A tyrosine on a helix, with leucine and alanine close by, is the landmark of this site on a barstar (barnase inhibitor) domain-containing protein from Rheinheimera. The binder is a 121-residue nanobody. All structures and binding effects here are computed, not measured.

Target sequence: MTDQHNNGSVLLQYIAAPSDAICLAKDGMLIKQTILASLQRHFSFPDYFGENLDAAYDLLLDIVDTLTEPTVWRFCTGSQVTTDYDALANWQQLMQDVMQYAQSKGIKLQVELFIEP

Starting nanobody: DVQLQESGGGSVQAGGSLTLSCTASGLAPLLDTLGWYRQAPGKERELIATIDFLLRTTYKDSVQGRFIITRDNTGDNTKSTVTLQMNRLKPEDTAVYYCNTRNPSTGEETWGQGTRVTVSS

Numbering runs sequentially along each chain, with no antibody scheme. Substitutions are always in the binder.

## Round 1: A28F+L54F

The starting design has no reliable pose to read contacts from. What does A28F+L54F, in CDR1 and CDR2, do to affinity?

It raises predicted affinity greatly, making this the current lead. F54 rests against target T77, V81, T83, Y85 and I115, while F28 only grazes Q96. The F54 ring may anchor the binder, though neither substitution is tested alone.

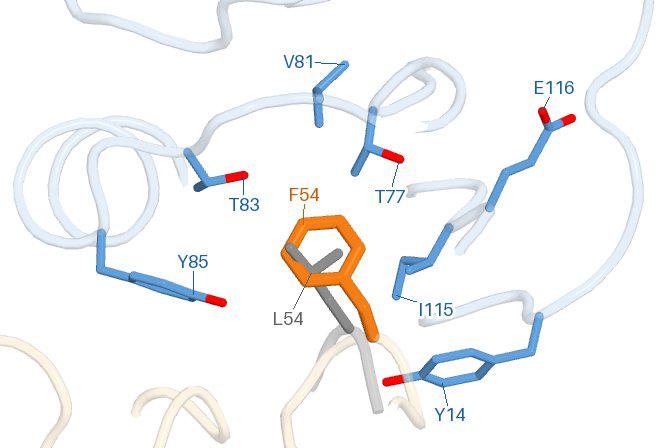
L54F, with the old side chain gray, the new one orange, and target residues including T77, Y85 and I115 blue. Throughout, dashed lines are the polar contacts of just the one model drawn; some don't hold up in repeat predictions, and the text doesn't count them.

## Round 2: P104V+S105N

In CDR3, P104 touches target Y85 and S105 hydrogen-bonds to D86. Is binding preserved, improved or reduced after P104V+S105N?

Sharply reduced, the prediction says, with no dependable pose. Losing proline's rigidity may unsettle the loop.

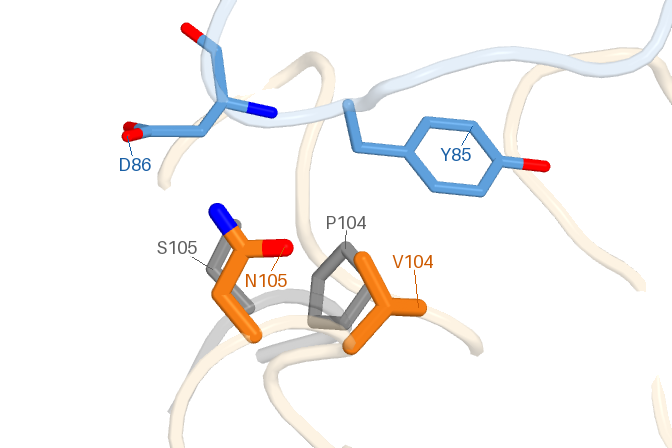
P104V+S105N beside target Y85 and D86.

## Round 3: P29E+F54W

P29 in CDR1 has no lasting contact, while F54 covers the patch around target I115. How does P29E+F54W turn out?

Predicted binding is badly impaired, and no convincing pose emerges. Tryptophan may be too bulky, though the glutamate could also contribute.

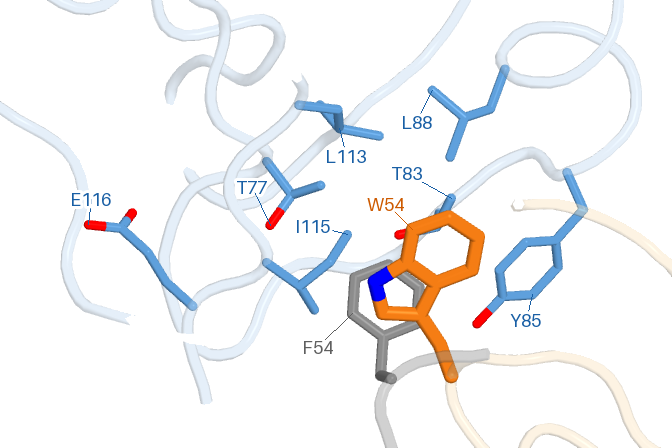
F54W near target T77, Y85 and I115.

## Round 4: S105L

What happens to binding when S105L removes the hydroxyl bonded to target D86?

It is predicted to deteriorate. L105 reaches target A89 and new contacts form elsewhere, but F54 loses V81. Nonpolar packing apparently cannot replace the hydrogen bond.

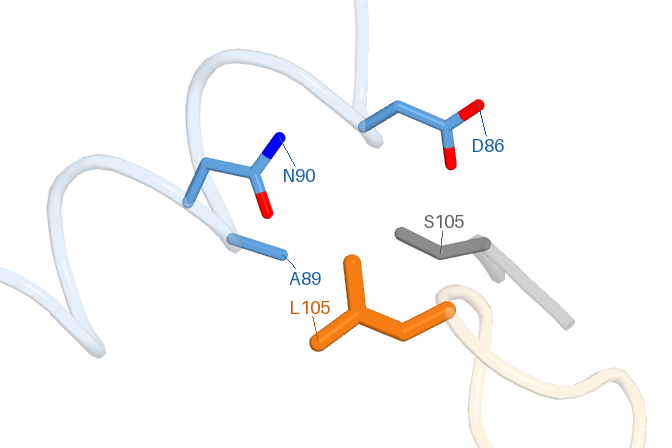
S105L near target D86 and A89, with the old binder overlaid on the new pose.

## Round 5: L31H+R56P

L31 in CDR1 contacts target L88 and A89, and R56 in CDR2 brushes V81 and Y85. Would L31H+R56P make a stronger or weaker binder?

Much weaker, as modelled. The pose changes, with H31 against target Y14 and P56 making no stable contact. Histidine may be too polar for the helix face, or proline may distort CDR2.

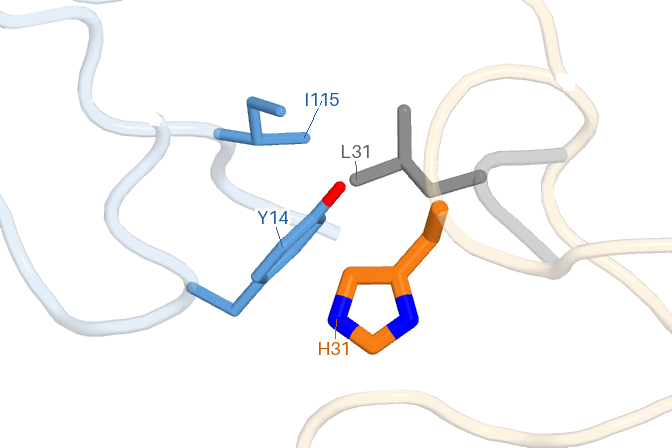
L31H near target Y14 and I115, with the old binder overlaid on the new pose.

## Round 6: P29I+S105D

With P29 lacking a steady partner and S105 bonded to target D86, what does P29I+S105D do to affinity?

Predicted affinity rises, and this becomes the current lead. D105 lies against target Y85 and hydrogen-bonds to the backbone of Y85 and D86, despite the like charge of D84 nearby. Aspartate probably suits the exposed amides at the helix's start. I29 has no steady partner either, but may help indirectly: binder L30 now meets target L12, and binder F53 meets Y85.

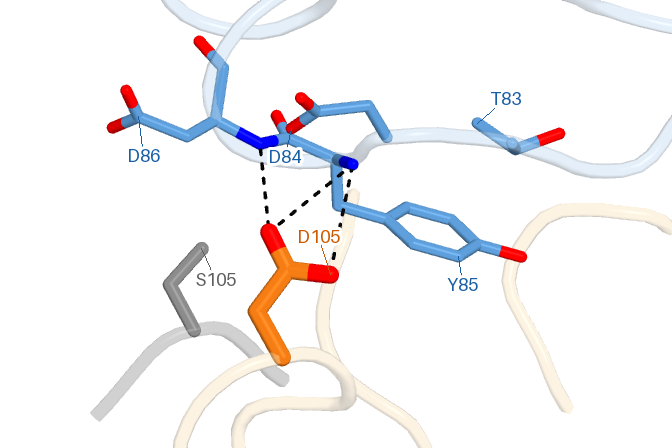
S105D beside target D84, Y85 and D86.

## Round 7: L30V

L30 in CDR1 leans on target L12. Does L30V preserve, improve or reduce binding?

It improves predicted binding and is carried forward. V30 still touches L12, while framework N77 trades its contacts with target S9 and V10 for a hydrogen bond to Q96. The shorter side chain may let the binder settle more comfortably.

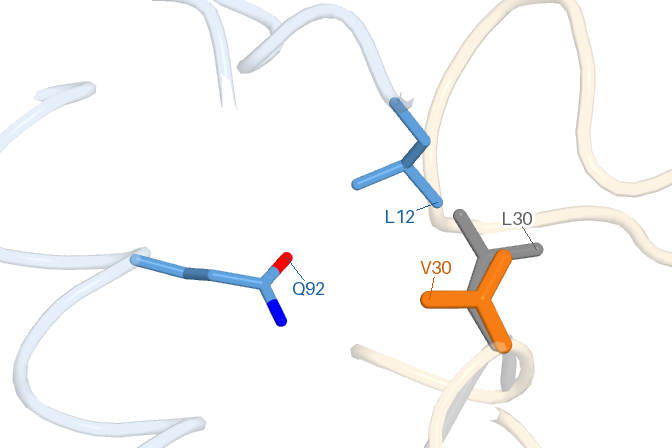
L30V near target L12 and Q92.

## Round 8: V30L+D105R

V30 touches target L12, and D105 holds the backbone of Y85 and D86. What is the outcome of V30L+D105R?

Severely impaired binding is predicted. R105 forms a salt bridge with target D86, but the backbone bonds disappear, suggesting that they matter more than charge pairing. L30 keeps L12 but undoes the previous round, so probably shares the cost.

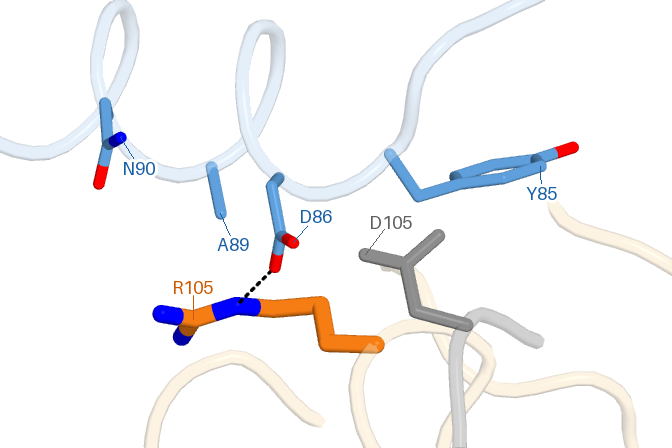
D105R near target Y85, D86 and A89, with the old binder overlaid on the new pose.

## Round 9: F54Y+P104L

F54 spans target T77, V81, Y85, I115 and P117, and P104 touches Y85. What happens with F54Y+P104L?

Computed binding deteriorates steeply. Y54 hydrogen-bonds to target T83 but leaves V81 and P117, while L104 keeps Y85. The hydroxyl may displace the ring, or leucine may loosen CDR3.

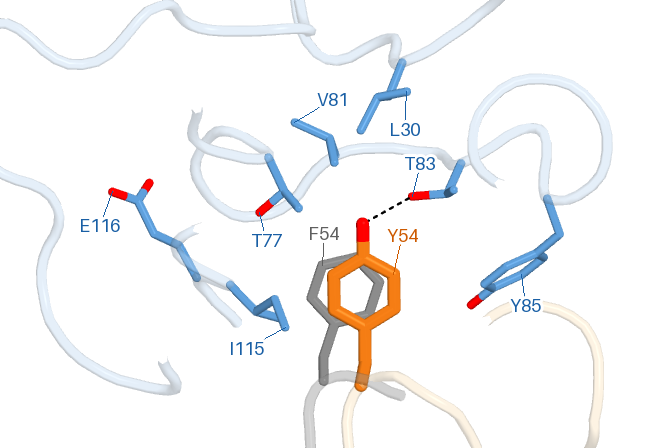
F54Y among target T77, V81, T83 and Y85.

## Round 10: L31W+D105L

L31 lies on target Y85, L88 and A89, and D105 bonds to the target backbone. Is the binder stronger or weaker with L31W+D105L?

Far weaker, by prediction. W31 adds a hydrogen bond to target Q92. L105 touches Y85 and D86, but its side chain cannot bond to their backbone, a plausible source of the loss.

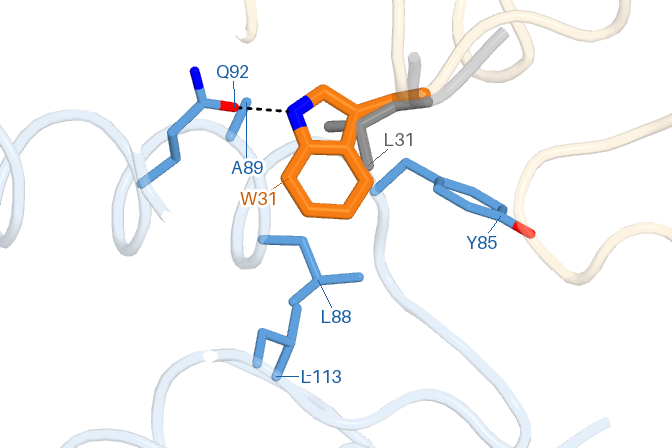
L31W near target L88, A89 and Q92.

## Round 11: L31V+F53A

L31 sits on the target helix, while F53 in CDR2 contacts target Y85, L88 and I115 and bonds through its backbone to Y14. What does L31V+F53A do to affinity?

It lowers predicted affinity drastically, leaving no trustworthy pose. Shrinking both side chains probably removes too much hydrophobic surface.

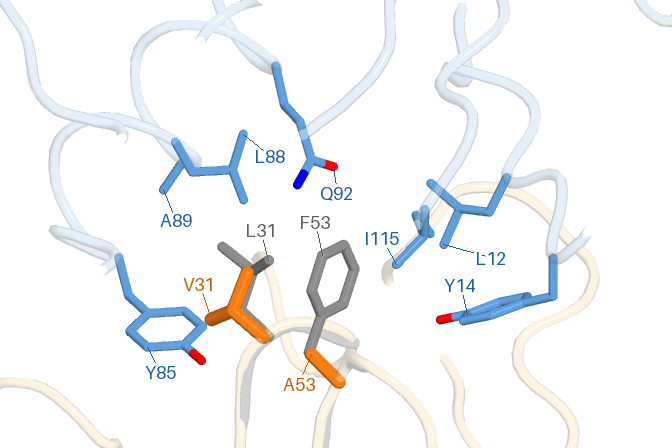
L31V+F53A overlaid on the earlier pose, near target Y85, L88 and I115.

## Round 12: F28M+F53L

F28 now covers target A89, Q92 and Q93, and F53 meets Y85, L88 and I115. Is binding preserved, improved or reduced following F28M+F53L?

Greatly reduced in the computation. M28 misses target A89, and L53 misses L88 while keeping the Y14 bond. Rings may cover this helix better.

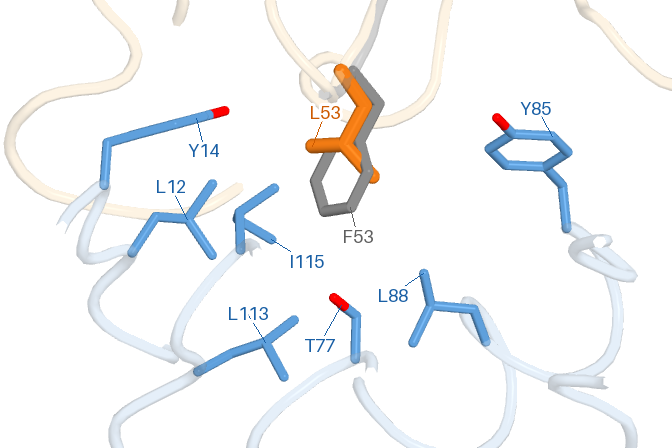
F53L among target Y14, Y85, L88 and I115.

## Round 13: F28P+F53Y

The same two rings touch target A89 and L88 respectively. How does F28P+F53Y fare?

Predicted binding is heavily impaired, and the pose becomes uncertain. Burying a hydroxyl among nonpolar residues may be costly, as may constraining CDR1 with proline.

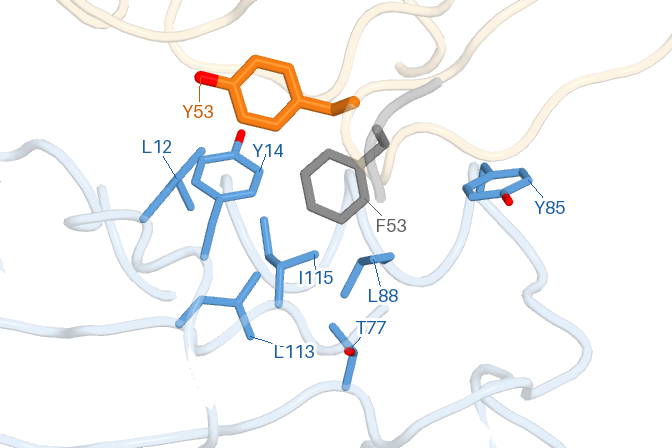
F53Y among target Y85, L88 and I115.

## Round 14: P104T

P104 rests on target Y85. What happens when the binder carries P104T?

Binding is expected to deteriorate. T104 still touches Y85, but CDR1 contacts shift, with V30 leaving target L12 and L31 leaving L88. Proline's value may lie in loop shape.

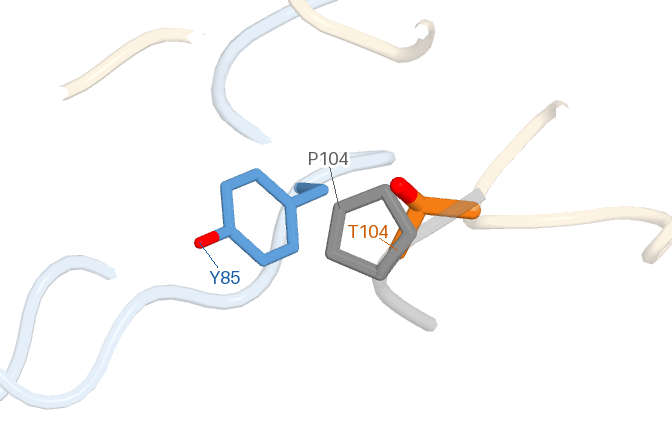
P104T beside target Y85.

## Round 15: F28S+F54M

F28 lies along the target helix, and F54 reaches from target T77 to P117. Would F28S+F54M bind more strongly or more weakly?

Much more weakly, as computed. S28 holds no lasting contact, M54 retains only target I115, and binder D105 loses Y85. Lost aromatic packing is the likely cause.

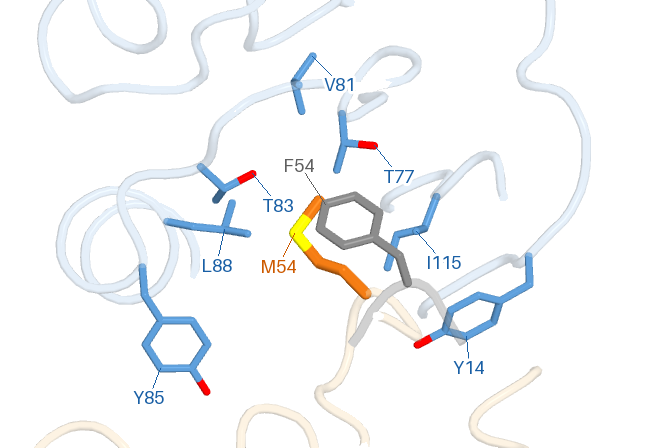
F54M near target T77, Y85 and I115.

## Round 16: F28L+L31Y

F28 and L31 share target A89 on the helix face. What does F28L+L31Y do to affinity?

It lowers modelled affinity. L28 lacks the contact with target Q93. Y31 hydrogen-bonds to Q92, while binder N77 swaps its bond to Q96 for one to the V10 backbone. The gains apparently fall short of the losses.

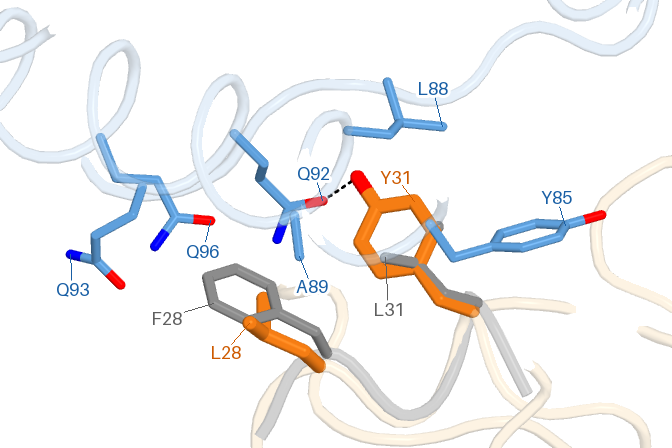
F28L+L31Y along target A89, Q92 and Q93.

## Round 17: L31A+F54L

L31 touches target Y85, L88 and A89, and F54 covers the I115 patch. Does L31A+F54L preserve, improve or reduce binding?

It sharply reduces predicted binding, and no reliable pose remains. The smaller side chains probably underfill both patches.

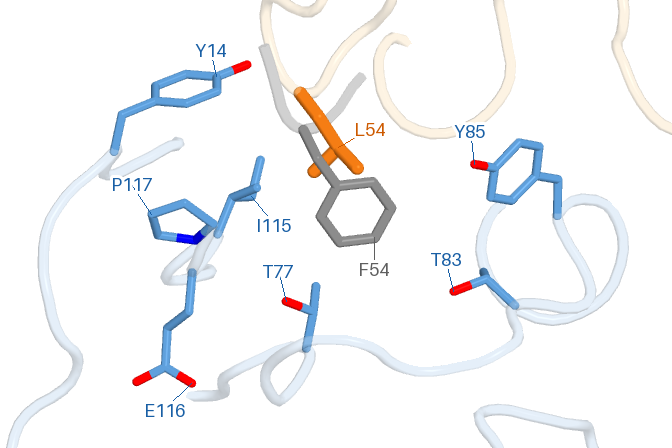
F54L near target T77, Y85 and I115.

## Round 18: L31F+D32V

L31 contacts the target helix, while its neighbour D32 has no steady partner. What is the result of L31F+D32V?

Improved binding is predicted, and both substitutions enter the current lead. F31 keeps target Y85, L88 and A89 and takes over Q92 from binder F28. Framework N73 gains target L12, and N77 regains S9 and V10. The larger nonpolar ring may fit better. V32 makes no steady contact, so any contribution from it goes unexplained.

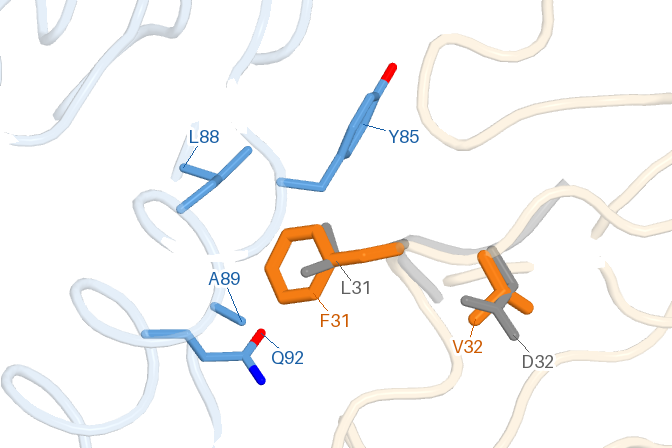
L31F+D32V near target Y85, L88, A89 and Q92.

## Round 19: F31Y+F54I

F31 covers the helix, and F54 touches target T77, V81, Y85, I115, E116 and P117. Would F31Y+F54I give a stronger or weaker binder?

A far weaker one is predicted. Y31 bonds to target Q92 but loses Y85, and I54 keeps only I115. The lost packing probably outweighs the new bond.

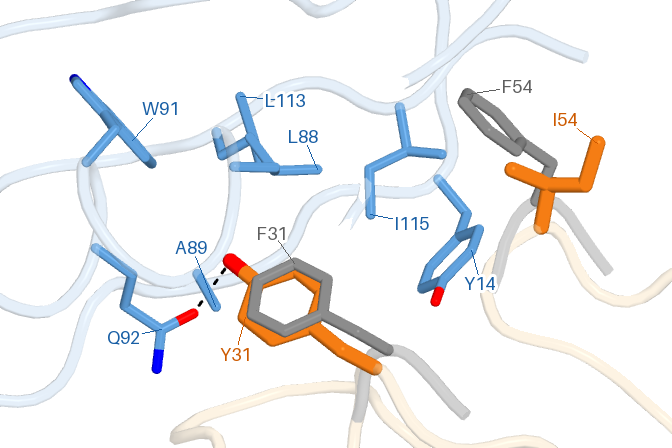
F31Y+F54I near target L88, Q92 and I115.

## What does this target want from a binder?

The best design comes from round 18. It carries A28F+P29I+L30V+L31F+D32V+L54F+S105D and is predicted, with a confident interface, to bind far better than the start.

Final sequence: DVQLQESGGGSVQAGGSLTLSCTASGLFIVFVTLGWYRQAPGKERELIATIDFFLRTTYKDSVQGRFIITRDNTGDNTKSTVTLQMNRLKPEDTAVYYCNTRNPDTGEETWGQGTRVTVSS

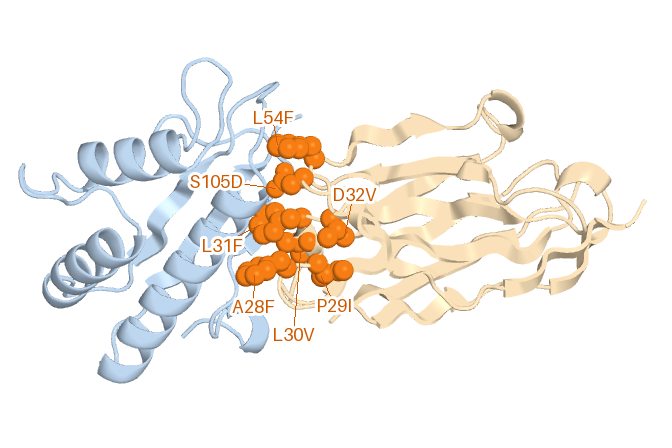
The final complex, with the target pale blue, the binder pale orange and side chains that differ from the start as orange spheres.

The predictions favor surrounding target Y85 and its nonpolar neighbours with phenylalanines at binder positions 31, 53 and 54, plus another at 28 against target A89. They prefer valine to leucine at 30, proline at 104, and aspartate at 105 to accept hydrogen bonds from the target backbone. Binder L55, N73 and N77 complete the interface along target V10, L12 and Y14.

They disfavor shrinking the rings, adding hydroxyls to them, using tryptophan at 31 or 54, or placing leucine or arginine at 105. Only L30V, P104T and S105L are tested singly, so the other preferences are inferred from pairs. Across those pairs, a new hydrogen bond or salt bridge does not rescue predicted binding when aromatic packing or the backbone bonds are given up.